An exposed phenylalanine on a helix, flanked by a lysine and a serine, marks the surface studied here. It belongs to a bacterial protein annotated as containing a polymerase nucleotidyl transferase domain, and the binder set against it is a nanobody. Every structure and every effect on binding described below is computed, not measured, and whether any of these designs binds in reality is unknown. Residues are numbered sequentially along each chain.

Target sequence: MKPLKKWENMPSCTEDFLRKIKFSISNLVPNSDIILHGSRVRNEAHEHSDWDLVILVDGPVDKTTTLNIKDCLYDLELENNEIISSIVRTKQEWKSPKYLSLPFRIAVENEGIVL

Starting nanobody sequence: EVQLVESGGGLVQAGDSLRLSCTASGRTAVIWVTAWFRQAPGKEREFVSVIRLLEEKTDYADSVRGRFSISADSAKNTVYLQMNSLKPEDTAVYYCAVSTRSNVKYPYAEEEYDHWGQGTQVTVSS

Predicted starting complex, target first:
Amino acid sequence: MKPLKKWENMPSCTEDFLRKIKFSISNLVPNSDIILHGSRVRNEAHEHSDWDLVILVDGPVDKTTTLNIKDCLYDLELENNEIISSIVRTKQEWKSPKYLSLPFRIAVENEGIVL
Amino acid sequence: EVQLVESGGGLVQAGDSLRLSCTASGRTAVIWVTAWFRQAPGKEREFVSVIRLLEEKTDYADSVRGRFSISADSAKNTVYLQMNSLKPEDTAVYYCAVSTRSNVKYPYAEEEYDHWGQGTQVTVSS
């Protein structure tokens, strides 16, 4: 994974939207990590391609926390005419042996952009 | 639900300073823009100042530019309006307002704001 500031050739409209995502989630869930992955980071995206996010939080992930995050992202989708696909996991769960071997986890680690 | 509490108003003399505070609570919505408006007796409510919280970008009505300064303390969920060189014409009820939308284009317009405080009185005597 690499930080957003080190993403070469990022379109400026991409940076603006990613900054809104980070601002929004960081306001709701302090100390969260937000990772962009998928077609947007592989330069395979089209205008209406999803923004694929992994959101890692410190505390337990209950239904209220997940709903608040999903509602926040839905508002960003509507306001900016974009589509966001996200999963919410704990930082501890993401680092567990169970997750370290998953193909999805490995792909995110290889290609992901930390916001 | 976002709730806003203004404080810091009062009675002062021309040339004095005051600092208004607007503290937000109810942390279920992200605040993107905070503005101050004011309403003098017998007048329509008017724009005073705005801060865009993501960009940390500020703007001011011409009547207060150079005398008033808006700032934010995100740790306290508070936006401040520092009012210097106060004049009798600054006498008004001051309102803070916020927008929870990420796409505000016209921050000077009251319609852009979905949550408002109750207001705090500022009175500047000659």
């Amino acid at each position: 994974m690499k930080p957003l500031k080190k993403w070469e050739n990022m379109p400026s409209c991409t940076e603006d939207f990613l900054r809104k995502i980070k601002f929004s989630i960081s306001n709701l869930v302090p100390n969260s990590d937000i990772i962009l992955h998928g077609s947007r980071v592989r330069n395979e995206a089209h205008e209406h391609s999803d923004w694929d996010l992994v959101i890692l939080v410190d505390g337990p992930v209950d239904k209220t926390t997940t709903l608040n995050i999903k509602d926040c992202l839905y508002d960003l989708e509507l306001e900016n005419n974009e589509i966001i696909s996200s999963i919410v996991r704990t930082k501890q769960e993401w680092k567990s042996p169970k997750y370290l071997s998953l193909p999805f986890r490995i792909a995110v680690e290889n290609e992901g952009i930390v916001l | 639900e976002v709730q806003l509490v203004e404080s810091g108003g009062g009675l002062v003399q021309a040339g004095d300073s005051l600092r208004l505070s607007c503290t937000a609570s109810g942390r279920t919505a992200v605040i993107w823009v905070t503005a101050w408006f004011r309403q003098a007796p017998g007048k329509e409510r008017e724009f005073v100042s705005v801060i865009r919280l993501l960009e940390e970008k500020t703007d001011y009505a011409d009547s207060v530019r150079g005398r008033f300064s808006i700032s934010a303390d995100s740790a306290k969920n508070t936006v401040y309006l520092q009012m210097n060189s106060l004049k009798p014409e600054d006498t008004a009820v001051y309102y803070c307002a916020v927008s929870t939308r990420s796409n505000v284009k016209y921050p000077y317009a009251e319609e852009e704001y979905d949550h408002w405080g109750q207001g705090t009185q500022v009175t500047v005597s000659s």

The phenylalanine is F23 of the target, with K20, S24, N27 and L28 nearby and L76, E79 and N80 on another stretch of helix. In the starting model, the binder meets this surface with all three of its variable loops. From CDR1, V30 packs against target F23, S24, N27 and L28, while W32 covers K20, F23, S24 and L76. From CDR2, L54 lies against R19, K20 and F23. CDR3 supplies the polar contacts: the backbone of S102 hydrogen-bonds to K20 and E79, its side chain hydrogen-bonds to E79 and N80, and the side chain of N103 hydrogen-bonds to the backbone of E79 while also packing on that residue. This design is the first parent.

The first variant carries V30I and W32Y, two CDR1 substitutions at residues that both rest on F23 and S24 of the target. With V30I and W32Y applied, binding to the target is presumably much reduced, and the parent stays. The model no longer places either new side chain reliably. Tyrosine is aromatic but smaller than tryptophan, so lost coverage is a possible cause, though the pair does not show which substitution matters.

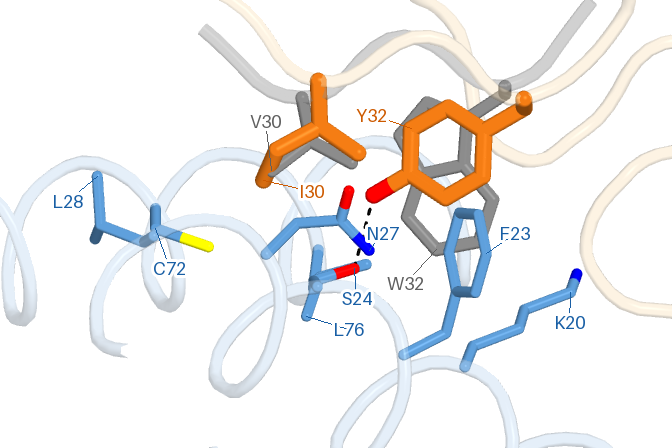
V30I and W32Y in close-up, old side chains gray and new ones orange, with target residues K20, F23, S24, N27, L28, C72 and L76 in blue. These views use one predicted model apiece and draw its polar contacts as dashes; some don't hold up in repeat predictions, and the text doesn't count them.

The next variant combines W32D in CDR1 with L53F in CDR2. In the parent, W32 spans K20, F23, S24 and L76 of the target, whereas L53 only grazes F23. Here is the call for W32D and L53F: predicted binding is down, by a wide margin, and the parent is kept. Neither residue has a dependable position in the new model. Aspartate is small and charged, which probably suits F23 and L76 poorly, but the contribution of L53F cannot be separated.

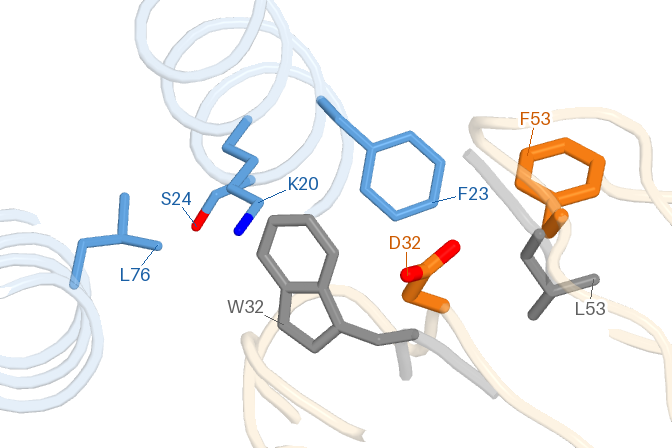
W32D and L53F laid onto the parent's pose, with target residues K20, F23, S24 and L76.

W32H changes the CDR1 tryptophan alone, at the same contact with target K20, F23, S24 and L76. Once W32H is introduced, the modelled interaction between this binder and the target weakens greatly, so the parent is unchanged. The histidine's contacts cannot be read with confidence. Its ring is smaller and more polar than tryptophan's, and it likely offers less nonpolar surface to F23 and L76.

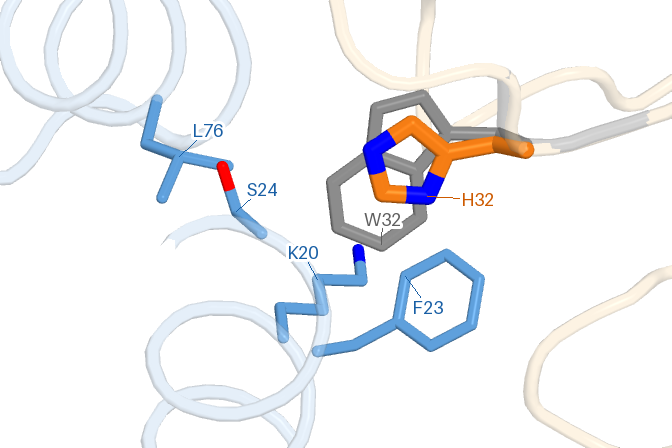
W32H laid onto the parent's pose, with target residues K20, F23, S24 and L76.

Another variant pairs W32R with L54I. The parent's W32 packs on target K20, F23, S24 and L76, and its L54, in CDR2, packs on R19, K20 and F23. With W32R and L54I, binding weakens sharply in the prediction, and the parent carries on. Neither replacement settles into a trustworthy pose. Arginine brings a positive charge toward K20, itself positive, which may add repulsion to the loss of the aromatic ring; the effect of L54I is not isolated.

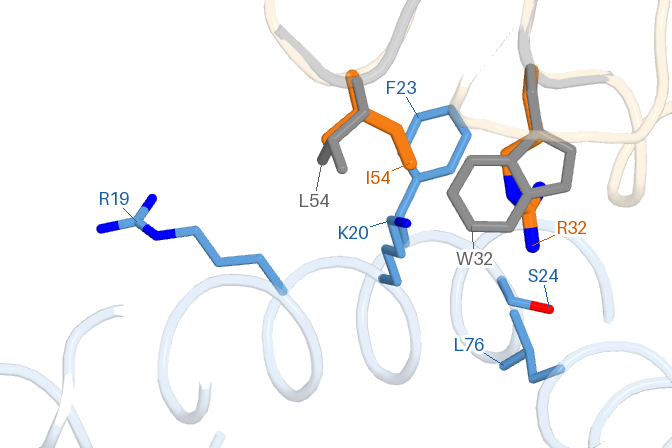
W32R and L54I laid onto the parent's pose, with target residues R19, K20, F23, S24 and L76.

R27H and L54P come together in the following variant. R27 of the binder, in CDR1, makes only marginal contact with target N27, while L54 packs on target R19, K20 and F23. With R27H and L54P applied, binding to the target is presumably reduced by a large amount, leaving the parent in place. The model gives no reliable contacts for either new residue. Proline is smaller than leucine and restricts the backbone, a plausible difficulty in CDR2, although R27H might also contribute.

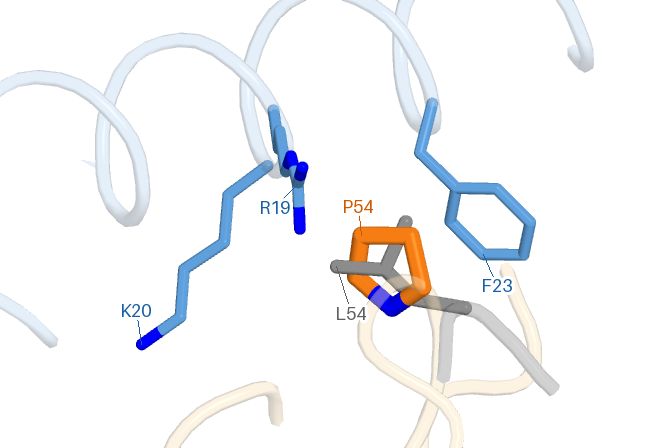
L54P in close-up, with target residues R19, K20 and F23.

W32I is a single substitution that keeps a nonpolar side chain where W32 meets target K20, F23, S24 and L76. Here is the call for W32I: binding is expected to be far down, and the parent remains the reference. Isoleucine's placement is uncertain. It is hydrophobic but much smaller than tryptophan and not aromatic, which suggests that greasiness alone does not meet the need at this position.

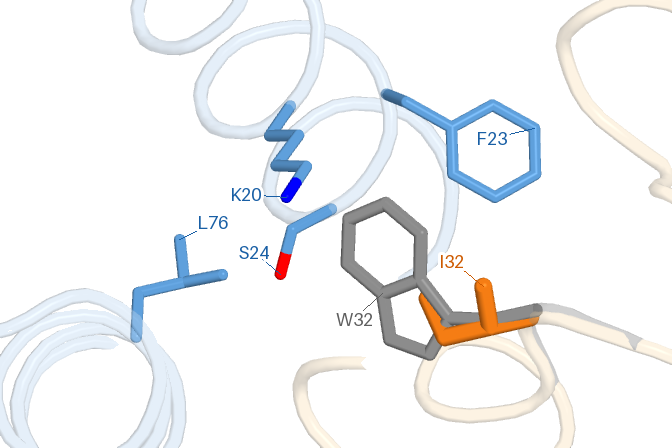
W32I laid onto the parent's pose, with target residues K20, F23, S24 and L76.

L54F and S102K alter CDR2 and CDR3 at once. L54 packs on target R19, K20 and F23; S102 uses its backbone to hydrogen-bond to K20 and E79, and its side chain to hydrogen-bond to E79 and N80. Once L54F and S102K are introduced, the computed interaction between this binder and the target weakens markedly, and the parent stands. No firm contacts emerge for either residue. Lysine is far longer than serine and is positively charged, so it may fit poorly beside K20, but the bulkier phenylalanine could equally be at fault.

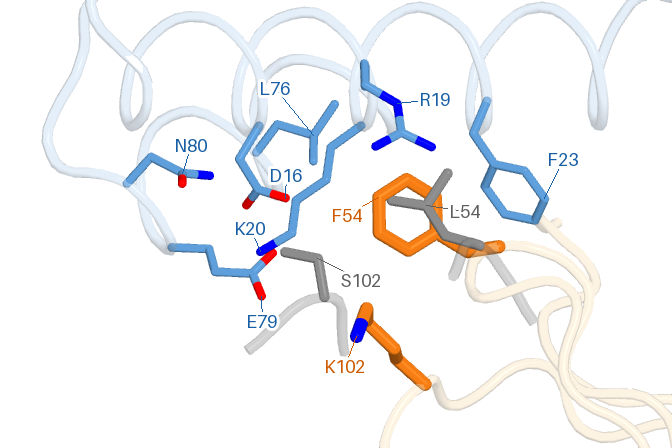
L54F and S102K in close-up, with target residues D16, R19, K20, F23, L76, E79 and N80.

W32Y now appears without a partner, at the tryptophan that covers target K20, F23, S24 and L76. With W32Y, binding weakens plainly in the prediction, and the parent is retained. The tyrosine is not confidently placed. As the substitution stands alone, the predicted loss belongs to it, and the smaller ring is the likeliest explanation.

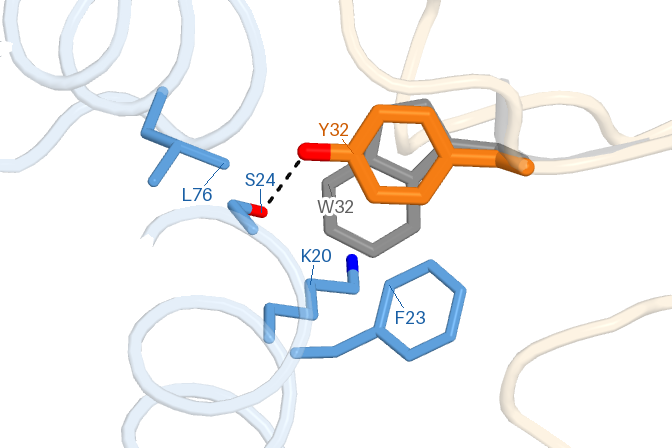
W32Y in close-up, with target residues K20, F23, S24 and L76.

V30L tests the other CDR1 contact, where V30 packs against target F23, S24, N27 and L28. With V30L applied, binding to the target is presumably reduced, again by a large amount, and the parent does not change. The leucine has no well-defined position. It is just as nonpolar as valine but slightly larger, so the space beside these residues may be too tight for it.

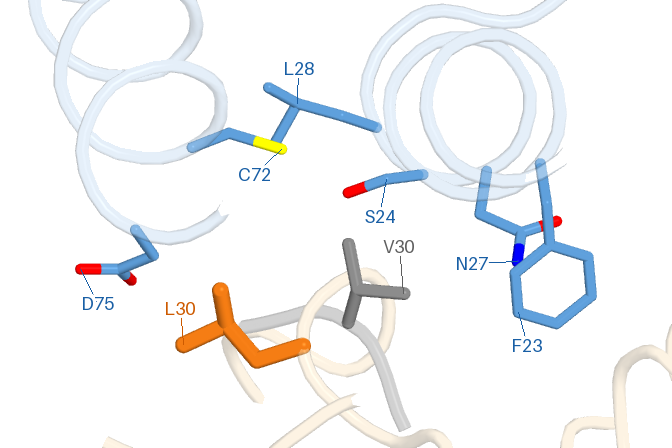
V30L in close-up, with target residues F23, S24, N27, L28, C72 and D75.

L54R and N103Q form the next pair. L54 packs on target R19, K20 and F23, and the side chain of N103 hydrogen-bonds to the backbone of E79 and packs on that residue. Here is the call for L54R and N103Q: predicted binding is strongly down, and the parent persists. Both new residues lack a dependable pose. Arginine would carry positive charge toward R19 and K20, a probable source of repulsion, but the longer glutamine may matter too.

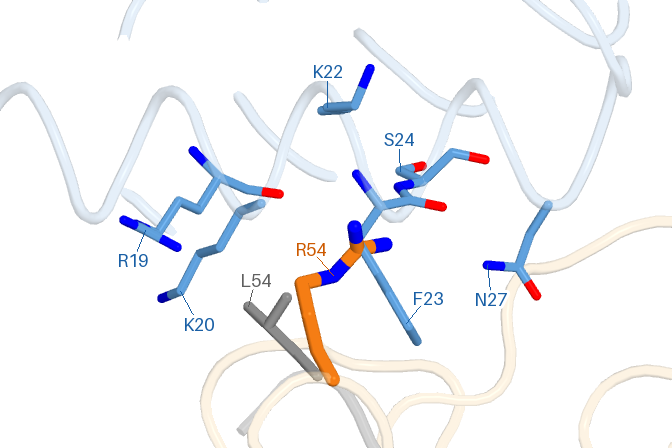
L54R laid onto the parent's pose, with target residues R19, K20, K22, F23, S24 and N27.

V33L in CDR1 and Y106D in CDR3 replace two residues that have no steady contact with the target. Once V33L and Y106D are introduced, the interaction between this binder and the target strengthens greatly, according to the model, and this variant becomes the parent. L33 and D106 still make no steady target contact, and W32 even gives up its packing on S24. The contacts therefore do not explain the gain, nor does the pair reveal which substitution brings it.

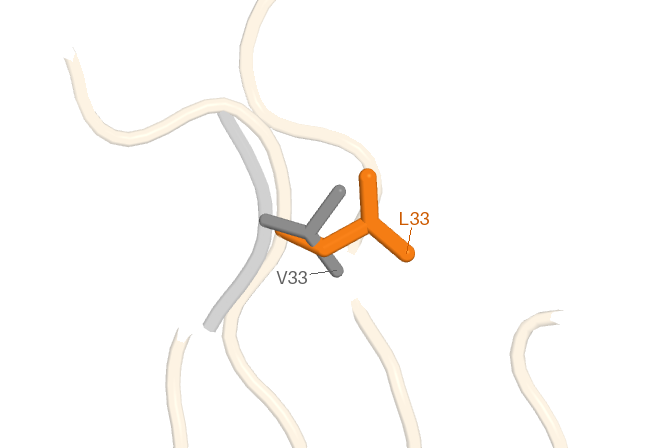
V33L in close-up, with no target residue near enough to be drawn.

A109R, made on this new parent, changes a CDR3 alanine without steady contact to the target. With A109R, binding improves in the prediction, and the variant becomes the parent, now carrying V33L, Y106D and A109R. R109 also lacks a steady target contact. The substitution adds length and positive charge, but nothing in the modelled interface says why that helps.

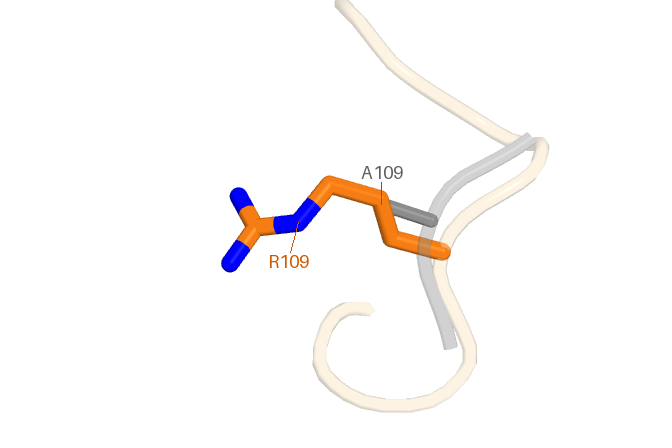
A109R in close-up, with no target residue near enough to be drawn.

R101K exchanges one positively charged CDR3 residue for another; R101 makes only slight contact with target E79. With R101K applied, binding to the target is presumably maintained, and the parent is left as it is. K101 touches E79 just as lightly. Keeping the positive charge at a marginal contact is consistent with so little change.

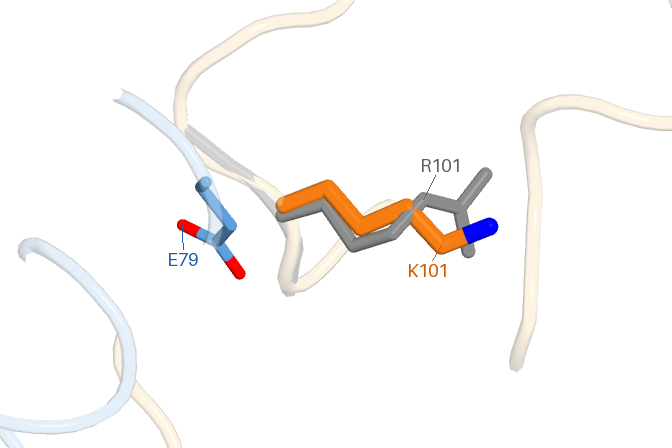
R101K in close-up, with target residue E79.

V30I and W32Y return together, this time on the improved parent, where V30 packs on target F23, S24, N27 and L28, and W32 on K20, F23 and L76. Here is the call for V30I and W32Y in this setting: binding is predicted to be down, and the parent holds. The new contacts are now readable. I30 keeps F23, S24 and N27 but loses L28; Y32 keeps F23 and gains a hydrogen bond to S24, but loses K20 and L76. One polar contact apparently does not repay the lost packing, though the two substitutions remain entangled here.

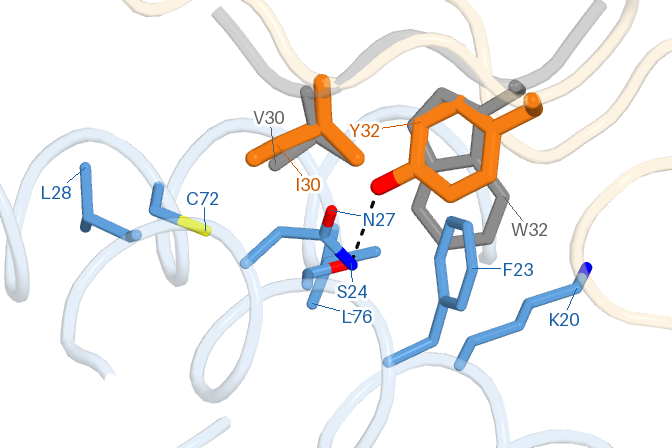
V30I and W32Y on the improved parent, with target residues K20, F23, S24, N27, L28, C72 and L76.

N103S shortens the CDR3 side chain that hydrogen-bonds to the backbone of target E79 and packs on it. Once N103S is introduced, the predicted interaction between this binder and the target weakens severely, and the parent is kept. S103 hydrogen-bonds to E79 itself, no longer to its backbone, and the packing is gone. Neighboring S102 also loses its packing on K20 and both its backbone and side-chain hydrogen bonds to E79. Serine is smaller than asparagine, and that missing reach probably disturbs the contacts around E79.

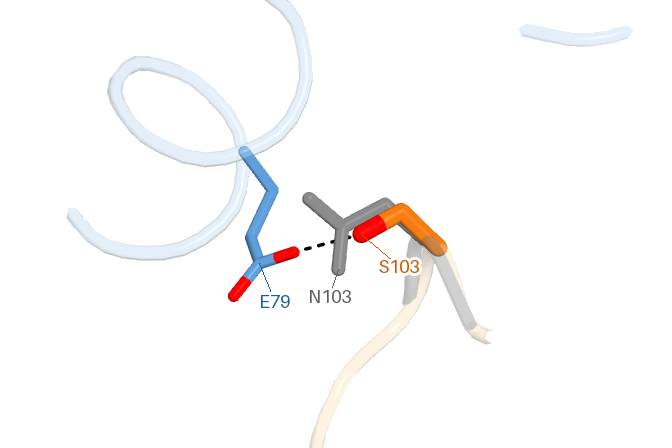
N103S in close-up, with target residue E79.

The best design overall is thus the starting nanobody with V33L, Y106D and A109R, and its predicted binding is far stronger than at the start.

Final nanobody sequence: EVQLVESGGGLVQAGDSLRLSCTASGRTAVIWLTAWFRQAPGKEREFVSVIRLLEEKTDYADSVRGRFSISADSAKNTVYLQMNSLKPEDTAVYYCAVSTRSNVKDPYREEEYDHWGQGTQVTVSS

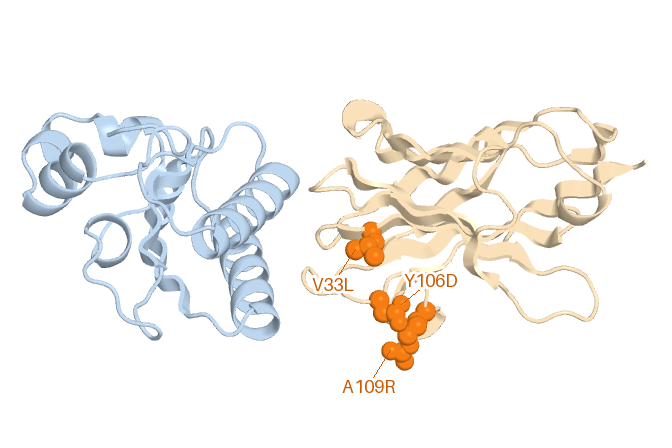
The whole final complex, target in pale blue and binder in pale orange, with the side chains that differ from the start shown as orange spheres.

For this target, the predictions favor a binder that covers F23 with nonpolar side chains and holds E79 with polar ones. At position 32 they favor tryptophan: tyrosine, histidine and isoleucine each weaken predicted binding on their own, and aspartate and arginine do no better in combination. Large, aromatic and nonpolar is the safest reading. At position 30 they favor valine; leucine alone is predicted to be much worse, and isoleucine appears only beside W32Y, so its own effect is open.

Leucine at position 54 suits the patch formed by R19, K20 and F23. Isoleucine, proline, phenylalanine and arginine all occur in weaker variants, but always with a second substitution, so this preference is tentative. In CDR3, asparagine at position 103 is favored for its contacts with E79, and serine is a poor substitute. S102 looks worth keeping for its hydrogen bonds to K20, E79 and N80, though its replacement by lysine is never tested alone.

The predictions advise against shrinking the tryptophan, enlarging the valine or trimming the asparagine, and they give reason for caution about placing positive charge near R19 and K20. They also favor V33L with Y106D, and then A109R, away from the direct contacts. Those gains show that residues outside the interface can matter to the prediction, but their cause remains unexplained.